A site made mostly of beta strands is an awkward thing to bind. Its backbone groups want hydrogen-bond partners in a precise geometry, and its side chains here mix threonines and acidic residues with patches of valine, isoleucine and proline. A binder has to cover the nonpolar parts without stranding polar groups away from water. The target is a cell wall surface anchor family protein from Streptococcus pneumoniae, possibly a single domain of it, and the binder is a 90-residue minibinder.

Target sequence: MVPKTATSTETKTITRIIHYVDKVTNQNVKEDVVQPVTLSRTKTENKVTGVVTYGEWTTGNWDEVISGKIDKYKDPDIPTVESQEVTSDSSDKEITVRYDRLSTPDKPTPEPGTPKLKLQ

Starting binder: SKYISRFIIYLLKINGFLINGQISKEEFKKELDEAIEKLKNEAPEKKDKAEELRKEFKEALKDDDGDEEDFQKFLKKVFKEKFGIKLNFN

Modelled complex:
Amino acid sequence: MVPKTATSTETKTITRIIHYVDKVTNQNVKEDVVQPVTLSRTKTENKVTGVVTYGEWTTGNWDEVISGKIDKYKDPDIPTVESQEVTSDSSDKEITVRYDRLSTPDKPTPEPGTPKLKLQ
Amino acid sequence: SKYISRFIIYLLKINGFLINGQISKEEFKKELDEAIEKLKNEAPEKKDKAEELRKEFKEALKDDDGDEEDFQKFLKKVFKEKFGIKLNFN
Repeated sequence: MVPKTATSTETKTITRIIHYVDKVTNQNVKEDVVQPVTLSRTKTENKVTGVVTYGEWTTGNWDEVISGKIDKYKDPDIPTVESQEVTSDSSDKEITVRYDRLSTPDKPTPEPGTPKLKLQ
Repeated sequence: SKYISRFIIYLLKINGFLINGQISKEEFKKELDEAIEKLKNEAPEKKDKAEELRKEFKEALKDDDGDEEDFQKFLKKVFKEKFGIKLNFN
């Protein structure tokens, strides 16, 4: 006897990415943090009628991420990227945490126009 | 960069589809190839790393018996080694 229903799981993955950059150069000062969250729901097919029904989507969470101190830098503009609930209506998200360098006195420049930038 | 971020987000979405059985390994490989070519065009300085990534994924997908936990470890390793990215599954 053929089963009257078939049940499977449908998923979607919604991701938050956190970038950590020097606020002047936009160069990375530490590794990006990538937080995927996978939500799921049941999918049930009635094999007799072909009708498909769906259960409710689960919810998830992007856990908080403490930005941390970086040597030679002031505290970041976002000290903690807060925890946030993720639902089926959520979108992928990118957050940039910006660090400003501690000031240091420059040595006198021996000739005008010497570039101070090593930025790419 | 924004191109790396878009690639990673897309890769994680198609990985979710693969694990759930919504796409086949063959379909995943096709999508991965297209995504890698797009990344190479948009960020040519990442060309060599993108090709290394393609090779590592194809090796990882040869094993039909691989489980989800082993593949997550592979993803964490590859993202860290190739892109300097900390991948946190929740």

All structures and binding outcomes here are computational estimates, and none has been measured.

In the starting model, the binder's first helix lies across the target's strands, while a short strand near the binder's C-terminus pairs with the backbone of target D32 and V34. Each variant is compared with the parent, meaning the best design up to that point.

## F89->K

Binder F89 sits in the loop after the short strand and rests against target P36. With lysine there, predicted affinity falls sharply.

K89 finds no lasting partner, and the binder shifts. Binder N20 and Q22 lose hydrogen bonds to the target backbone, and new interactions, including a salt bridge from binder R6 to target E94, do not make up the loss. An aromatic ring is a good match for proline, and a flexible, charged chain probably cannot hold this end in place.

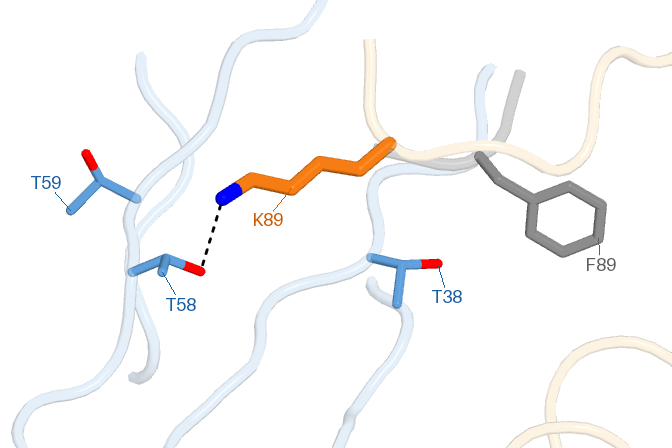
F89->K near target T38, T58 and T59, with the old binder laid onto the new pose; in close-ups the old side chain is gray, the new one orange and the target blue. Each close-up shows one of several predicted models, with close polar atoms joined by dashes; the text follows the consensus of the predictions, so the two can differ.

## F89->Y

This replacement adds a hydroxyl to the binder ring that contacts target P36. Computed binding goes down by a wide margin.

Y89 lies against target T38 instead, and far along the interface binder Q22 loses its hydrogen bonds to target T11. The hydroxyl may need room or water that the original ring position cannot offer. Aromatic character alone does not seem to be enough.

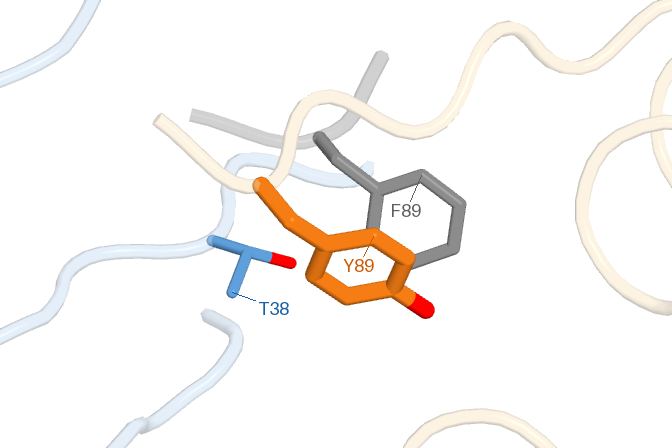
F89->Y beside target T38, with the old binder laid onto the new pose.

## L12->Y

Binder L12 reaches target P36 from the first helix. Tyrosine in its place brings a large decrease in predicted affinity.

The model gives no reliable binding pose, so there are no new contacts to interpret. Plausibly, the long, rigid ring does not fit the space that leucine occupies.

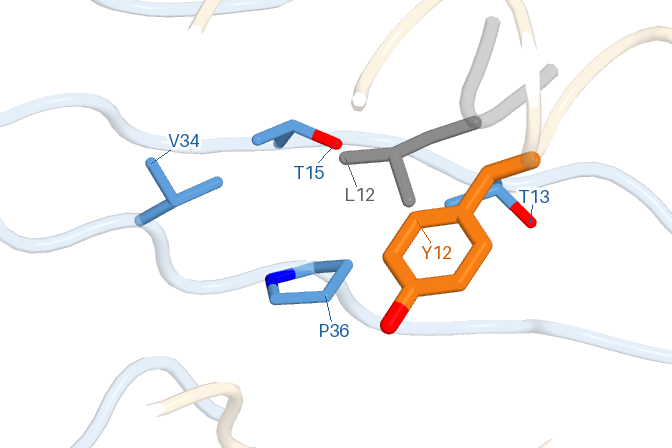
L12->Y with target T13, T15, V34 and P36.

## N20->S

Binder N20, at the end of the first helix, touches target T11 and hydrogen-bonds to the backbone of target T9. Predicted affinity rises with serine, and this variant becomes the parent.

S20 keeps the T11 contact but gives up the hydrogen bond, so the contacts do not explain the gain. A small, neutral side chain may simply sit more comfortably between the helix end and the target strand.

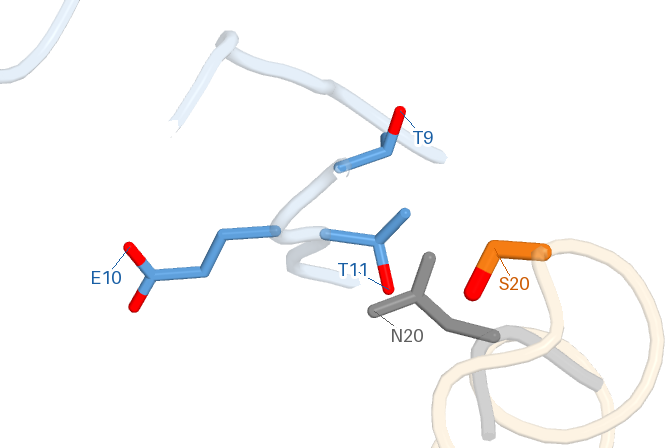
N20->S with target T9, E10 and T11.

## L87->R

Binder L87 belongs to the short strand and covers target V34 and P36. On changing it to arginine, predicted affinity falls steeply.

R87 makes no consistent contact and the pose moves. Binder K86 loses its backbone pairing with target D32 and V34, and binder K80 loses its salt bridge to target E31. The nonpolar patch is a poor home for a charge, and leucine there probably keeps the neighboring backbone aligned.

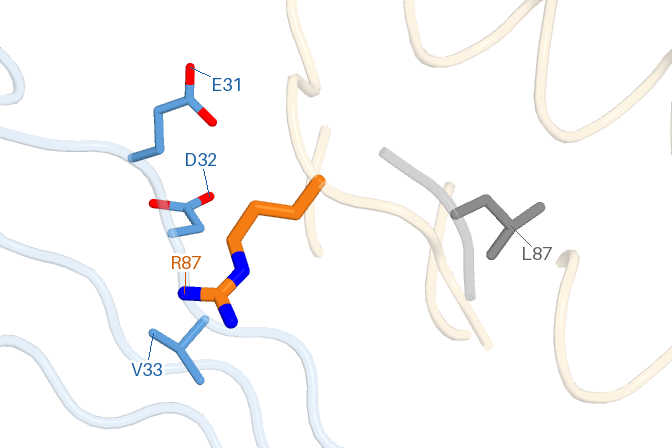
L87->R near target E31, D32 and V33, with the old binder laid onto the new pose.

## F17->T

Binder F17, in the first helix, only grazes target T11. Computed binding goes down with threonine.

The new side chain grazes T11 too, so the contacts offer no explanation. Threonine is smaller and less favorable in a helix, which could weaken the binder's own structure.

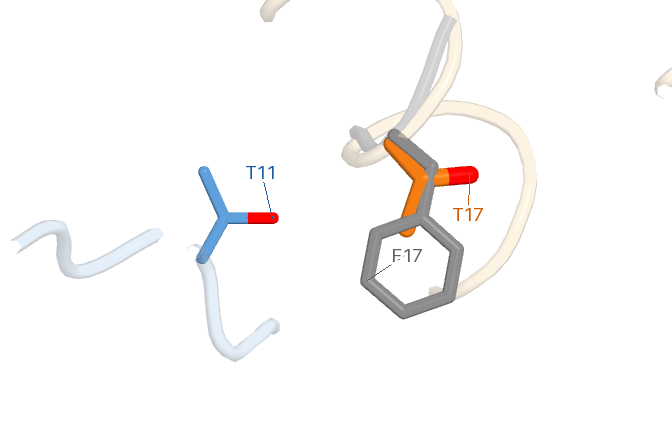
F17->T beside target T11.

## F83->D

Binder F83, in the fourth helix, has no persistent contact with the target. Replacing it with aspartate makes predicted affinity decrease greatly.

D83 has no such contact either, yet the first helix changes partners. Binder S5 trades its hydrogen bond with target E94 for one with D32, and binder I9 leaves target D92. These distant effects suggest that the phenylalanine supports the binder's fold, a job ill suited to a short, charged side chain.

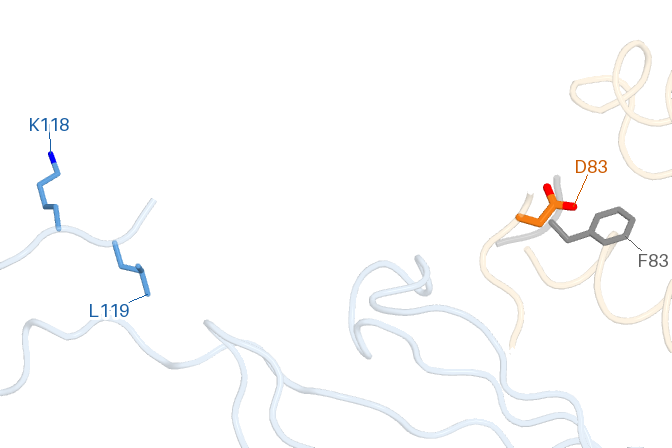
F83->D near target K118 and L119.

## F83->A

Here the same binder ring, which makes no regular target contact, is trimmed to a methyl group. Predicted affinity falls a long way.

A83 also stays clear of the target, and binder S5 again loses target E94. Alanine is uncharged and good for helices, so the missing hydrophobic bulk is the likelier problem in both replacements.

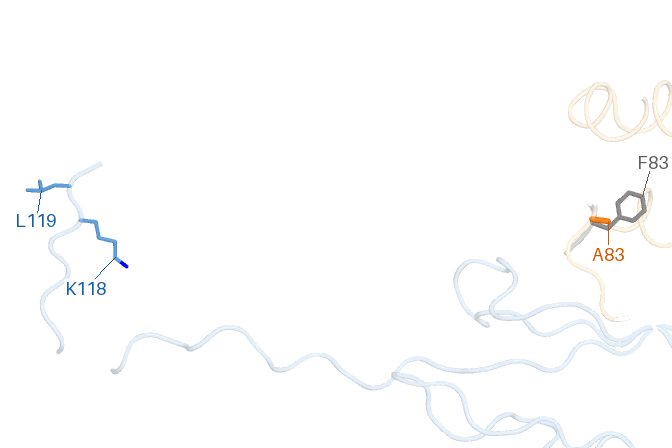
F83->A near target K118 and L119.

## I8->A

In the current parent, binder I8 in the first helix lightly brushes target V34. With alanine, computed binding goes down drastically.

No dependable pose emerges. So light a contact hardly accounts for that, and the isoleucine may also fill space between the binder's helix and its short strand.

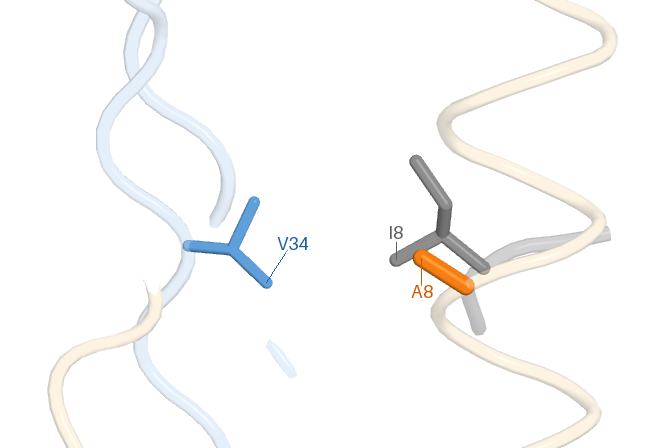
I8->A beside target V34.

## F83->N

This variant puts a neutral amide in place of binder F83, which has no stable partner on the target. The result is a large fall in predicted affinity.

The complex cannot be modelled with confidence. Charged, small and neutral polar replacements have now all fared badly, consistent with a structural need for a large hydrophobic residue.

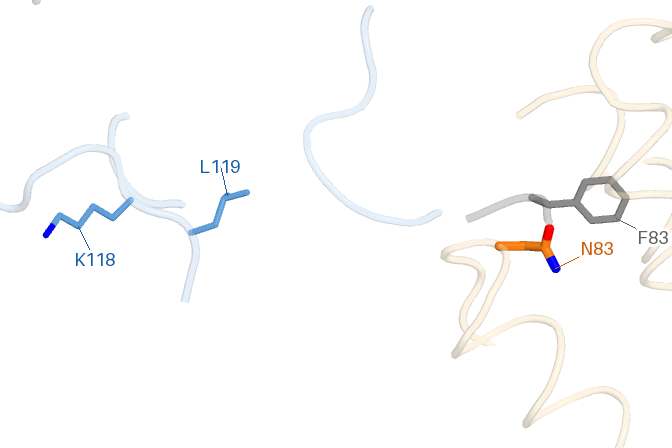
F83->N near target K118 and L119.

## S20->D

The parent's S20 rests on target T11. When it becomes aspartate, predicted affinity decreases sharply.

D20 does not hold that contact, and nearby binder Q22 loses its contact with target E10 and a hydrogen bond to T11. Aspartate is about the size of the original asparagine, so charge is the likely difference. A carboxylate here may be repelled by E10 or be costly to remove from water.

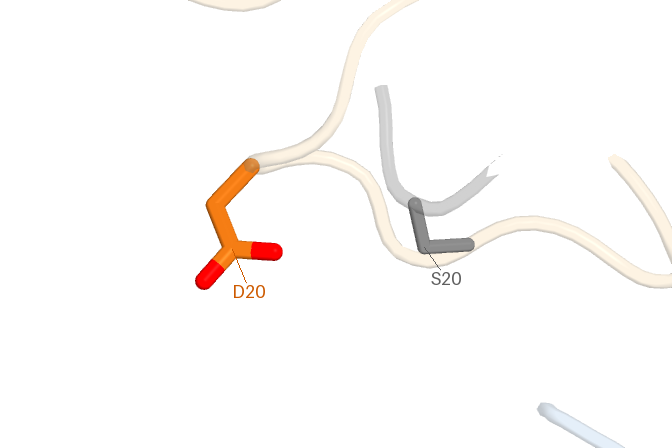
S20->D with the old binder laid onto the new pose and no target residue close enough to draw.

## N88->Q

Binder N88, in the short strand, pairs with target V34 through its backbone. Lengthening it to glutamine makes predicted affinity increase, so the replacement joins N20->S in the parent.

Q88 keeps the pairing, and its side chain now lies against target V33 and hydrogen-bonds to target Q35. The extra methylene apparently provides the reach, and glutamine generally suits a strand better than asparagine does.

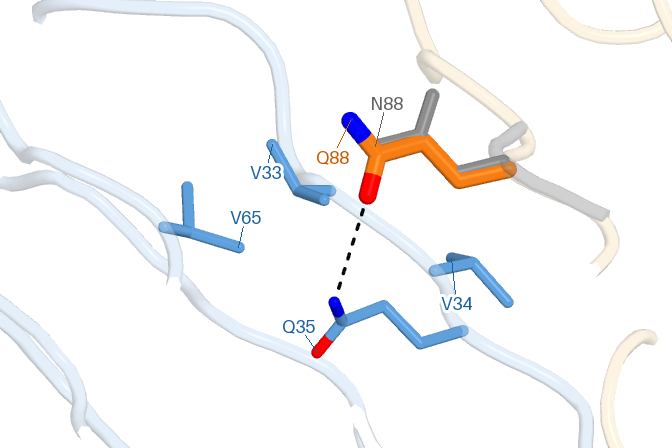
N88->Q with target V33, V34, Q35 and V65.

## G84->N

Binder G84, in the loop leading into the short strand, makes only glancing contact with target E31 and D32. Computed binding goes up with asparagine, and the replacement is carried forward.

N84 settles against target E31, as does binder K86. Asparagine tolerates many of the turn conformations that glycine adopts, so it probably preserves the loop while adding surface for the target to meet.

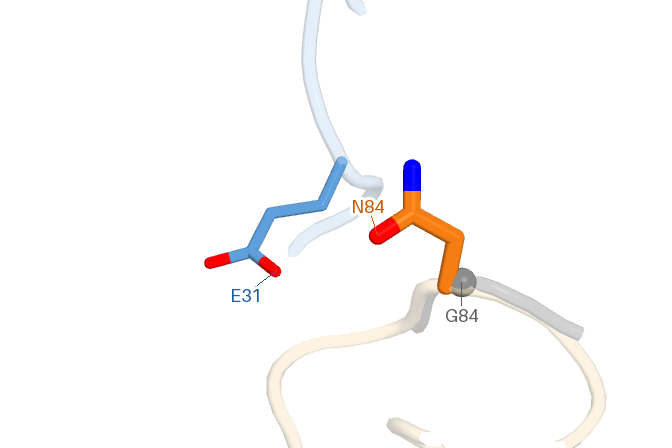
G84->N beside target E31.

## L12->A

This time binder L12, the helix's contact with target P36, is shortened to alanine. Predicted affinity falls heavily.

A12 still touches P36, but a methyl group covers much less than leucine does. Together with the tyrosine variant, this suggests a space that needs filling with a nonpolar side chain of the right size.

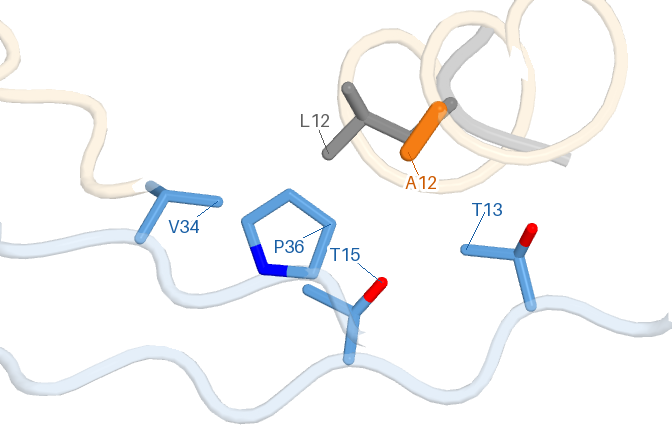
L12->A with target T13, T15, V34 and P36.

## Q22->H

Binder Q22, in the loop after the first helix, lies along target T9 and E10 and hydrogen-bonds to both the backbone and side chain of target T11. Histidine causes a steep decrease in predicted affinity.

H22 keeps none of these interactions, although binder I19 now touches T11. The ring can form hydrogen bonds, but it probably cannot place them where glutamine's flexible arm does.

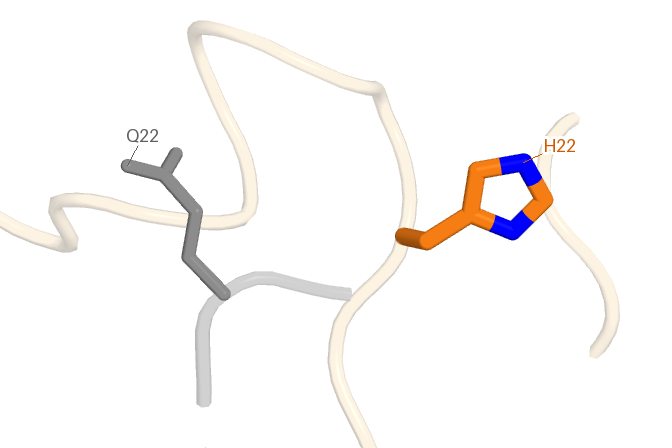
Q22->H with the old binder laid onto the new pose and no target residue close enough to draw.

## Q22->E

Glutamate now replaces binder Q22, the partner of target T9, E10 and T11. Predicted affinity rises, giving a new parent.

E22 retains the contacts and hydrogen bonds and also fits snugly against T11. It has nearly the shape of glutamine, and its carboxylate is likely a stronger acceptor for the threonine's backbone NH and hydroxyl. Unlike aspartate at binder position 20, this charge has donors to meet it, which may outweigh having target E10 nearby.

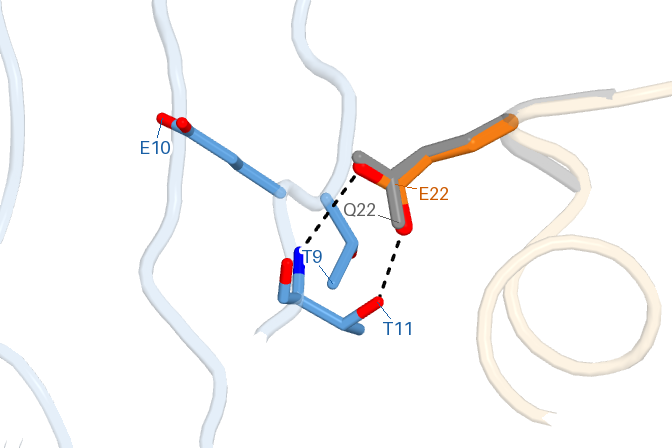
Q22->E with target T9, E10 and T11.

## K13->H

From the first helix, binder K13 forms a salt bridge with target D92 and a hydrogen bond to the backbone of target T13. With histidine, computed binding goes down.

H13 keeps the hydrogen bond and leans on T13, but the salt bridge is gone. Being shorter and mostly neutral, histidine is presumably a poorer partner for the aspartate.

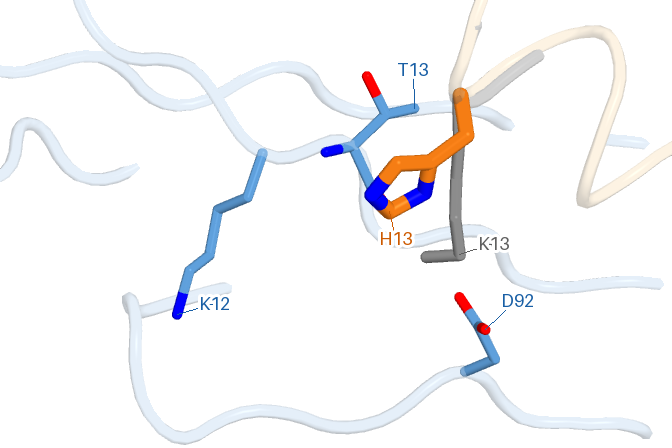
K13->H with target K12, T13 and D92.

## K86->P

Binder K86 touches target E31 and pairs through its backbone with target D32 and V34. Predicted affinity falls markedly when proline takes over.

P86 contacts target V33 and keeps the V34 pairing, but the bond to D32 disappears, as expected of a residue with no backbone NH. The first helix is disturbed as well, with binder S5, I9 and K13 each losing an interaction. The strand pairing probably helps position the whole binder.

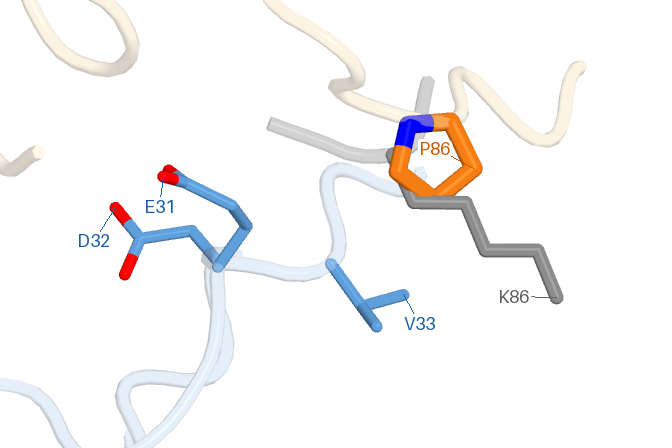
K86->P with target E31, D32 and V33.

## Q88->I

Binder Q88 contacts target V33, pairs with V34 and hydrogen-bonds to Q35. With isoleucine, predicted affinity is essentially unchanged, and the parent keeps glutamine.

I88 preserves the V33 contact and the backbone pairing without the bond to Q35. That bond therefore looks dispensable, or else isoleucine's greasier surface and preference for strands make up for it.

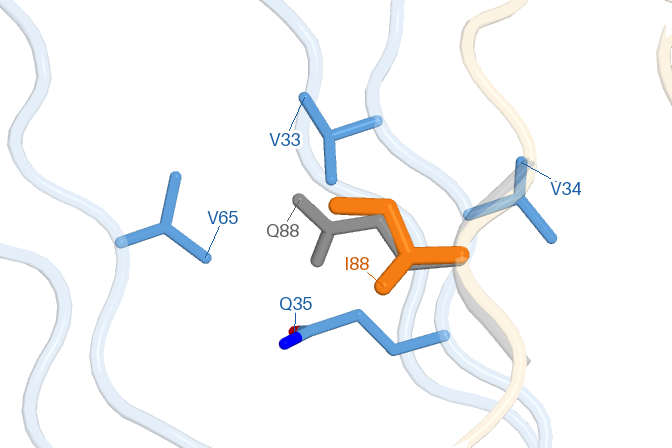
Q88->I with target V33, V34, Q35 and V65.

## The resulting design

The best design is N20->S + Q22->E + G84->N + N88->Q. Its predicted affinity is far higher than that of the starting binder, and its interface is modelled with confidence.

Final binder: SKYISRFIIYLLKINGFLISGEISKEEFKKELDEAIEKLKNEAPEKKDKAEELRKEFKEALKDDDGDEEDFQKFLKKVFKEKFNIKLQFN

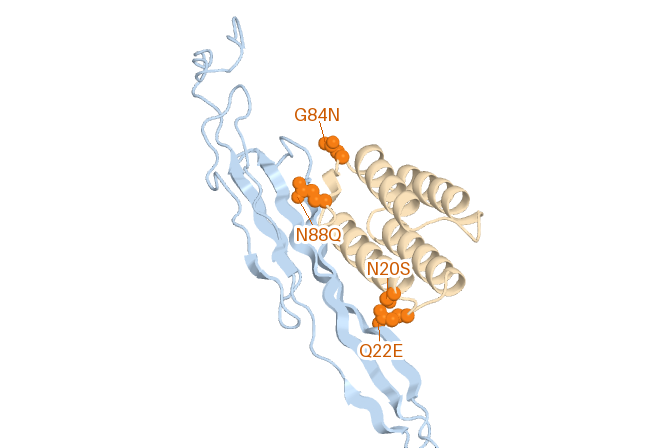
The whole final complex, with the target pale blue, the binder pale orange and the side chains that differ from the start as orange spheres.

## What this target wants

The predictions favor a nonpolar center over target V34 and P36, formed by binder I8, L12, I85, L87 and F89. Beside it, they favor an intact strand at binder positions 86 to 88, paired with target D32 and V34. Position 88 does well with glutamine or isoleucine reaching target V33, and asparagine at 84 adds contact with target E31.

Along the first helix and its following loop, the preferred residues are polar and specific: lysine at 13 for target D92, a small neutral serine at 20, and glutamate at 22 to accept hydrogen bonds from target T11. Binder S5 and I9 also contact the target, but neither was varied.

The models argue against charges on the V34 and P36 patch, tyrosine at 12 or 89, alanine at 8 or 12, proline at 86, aspartate at 20 and histidine at 13 or 22. They also favor keeping binder F17 and especially F83, which hardly meet the target but probably hold the binder in shape.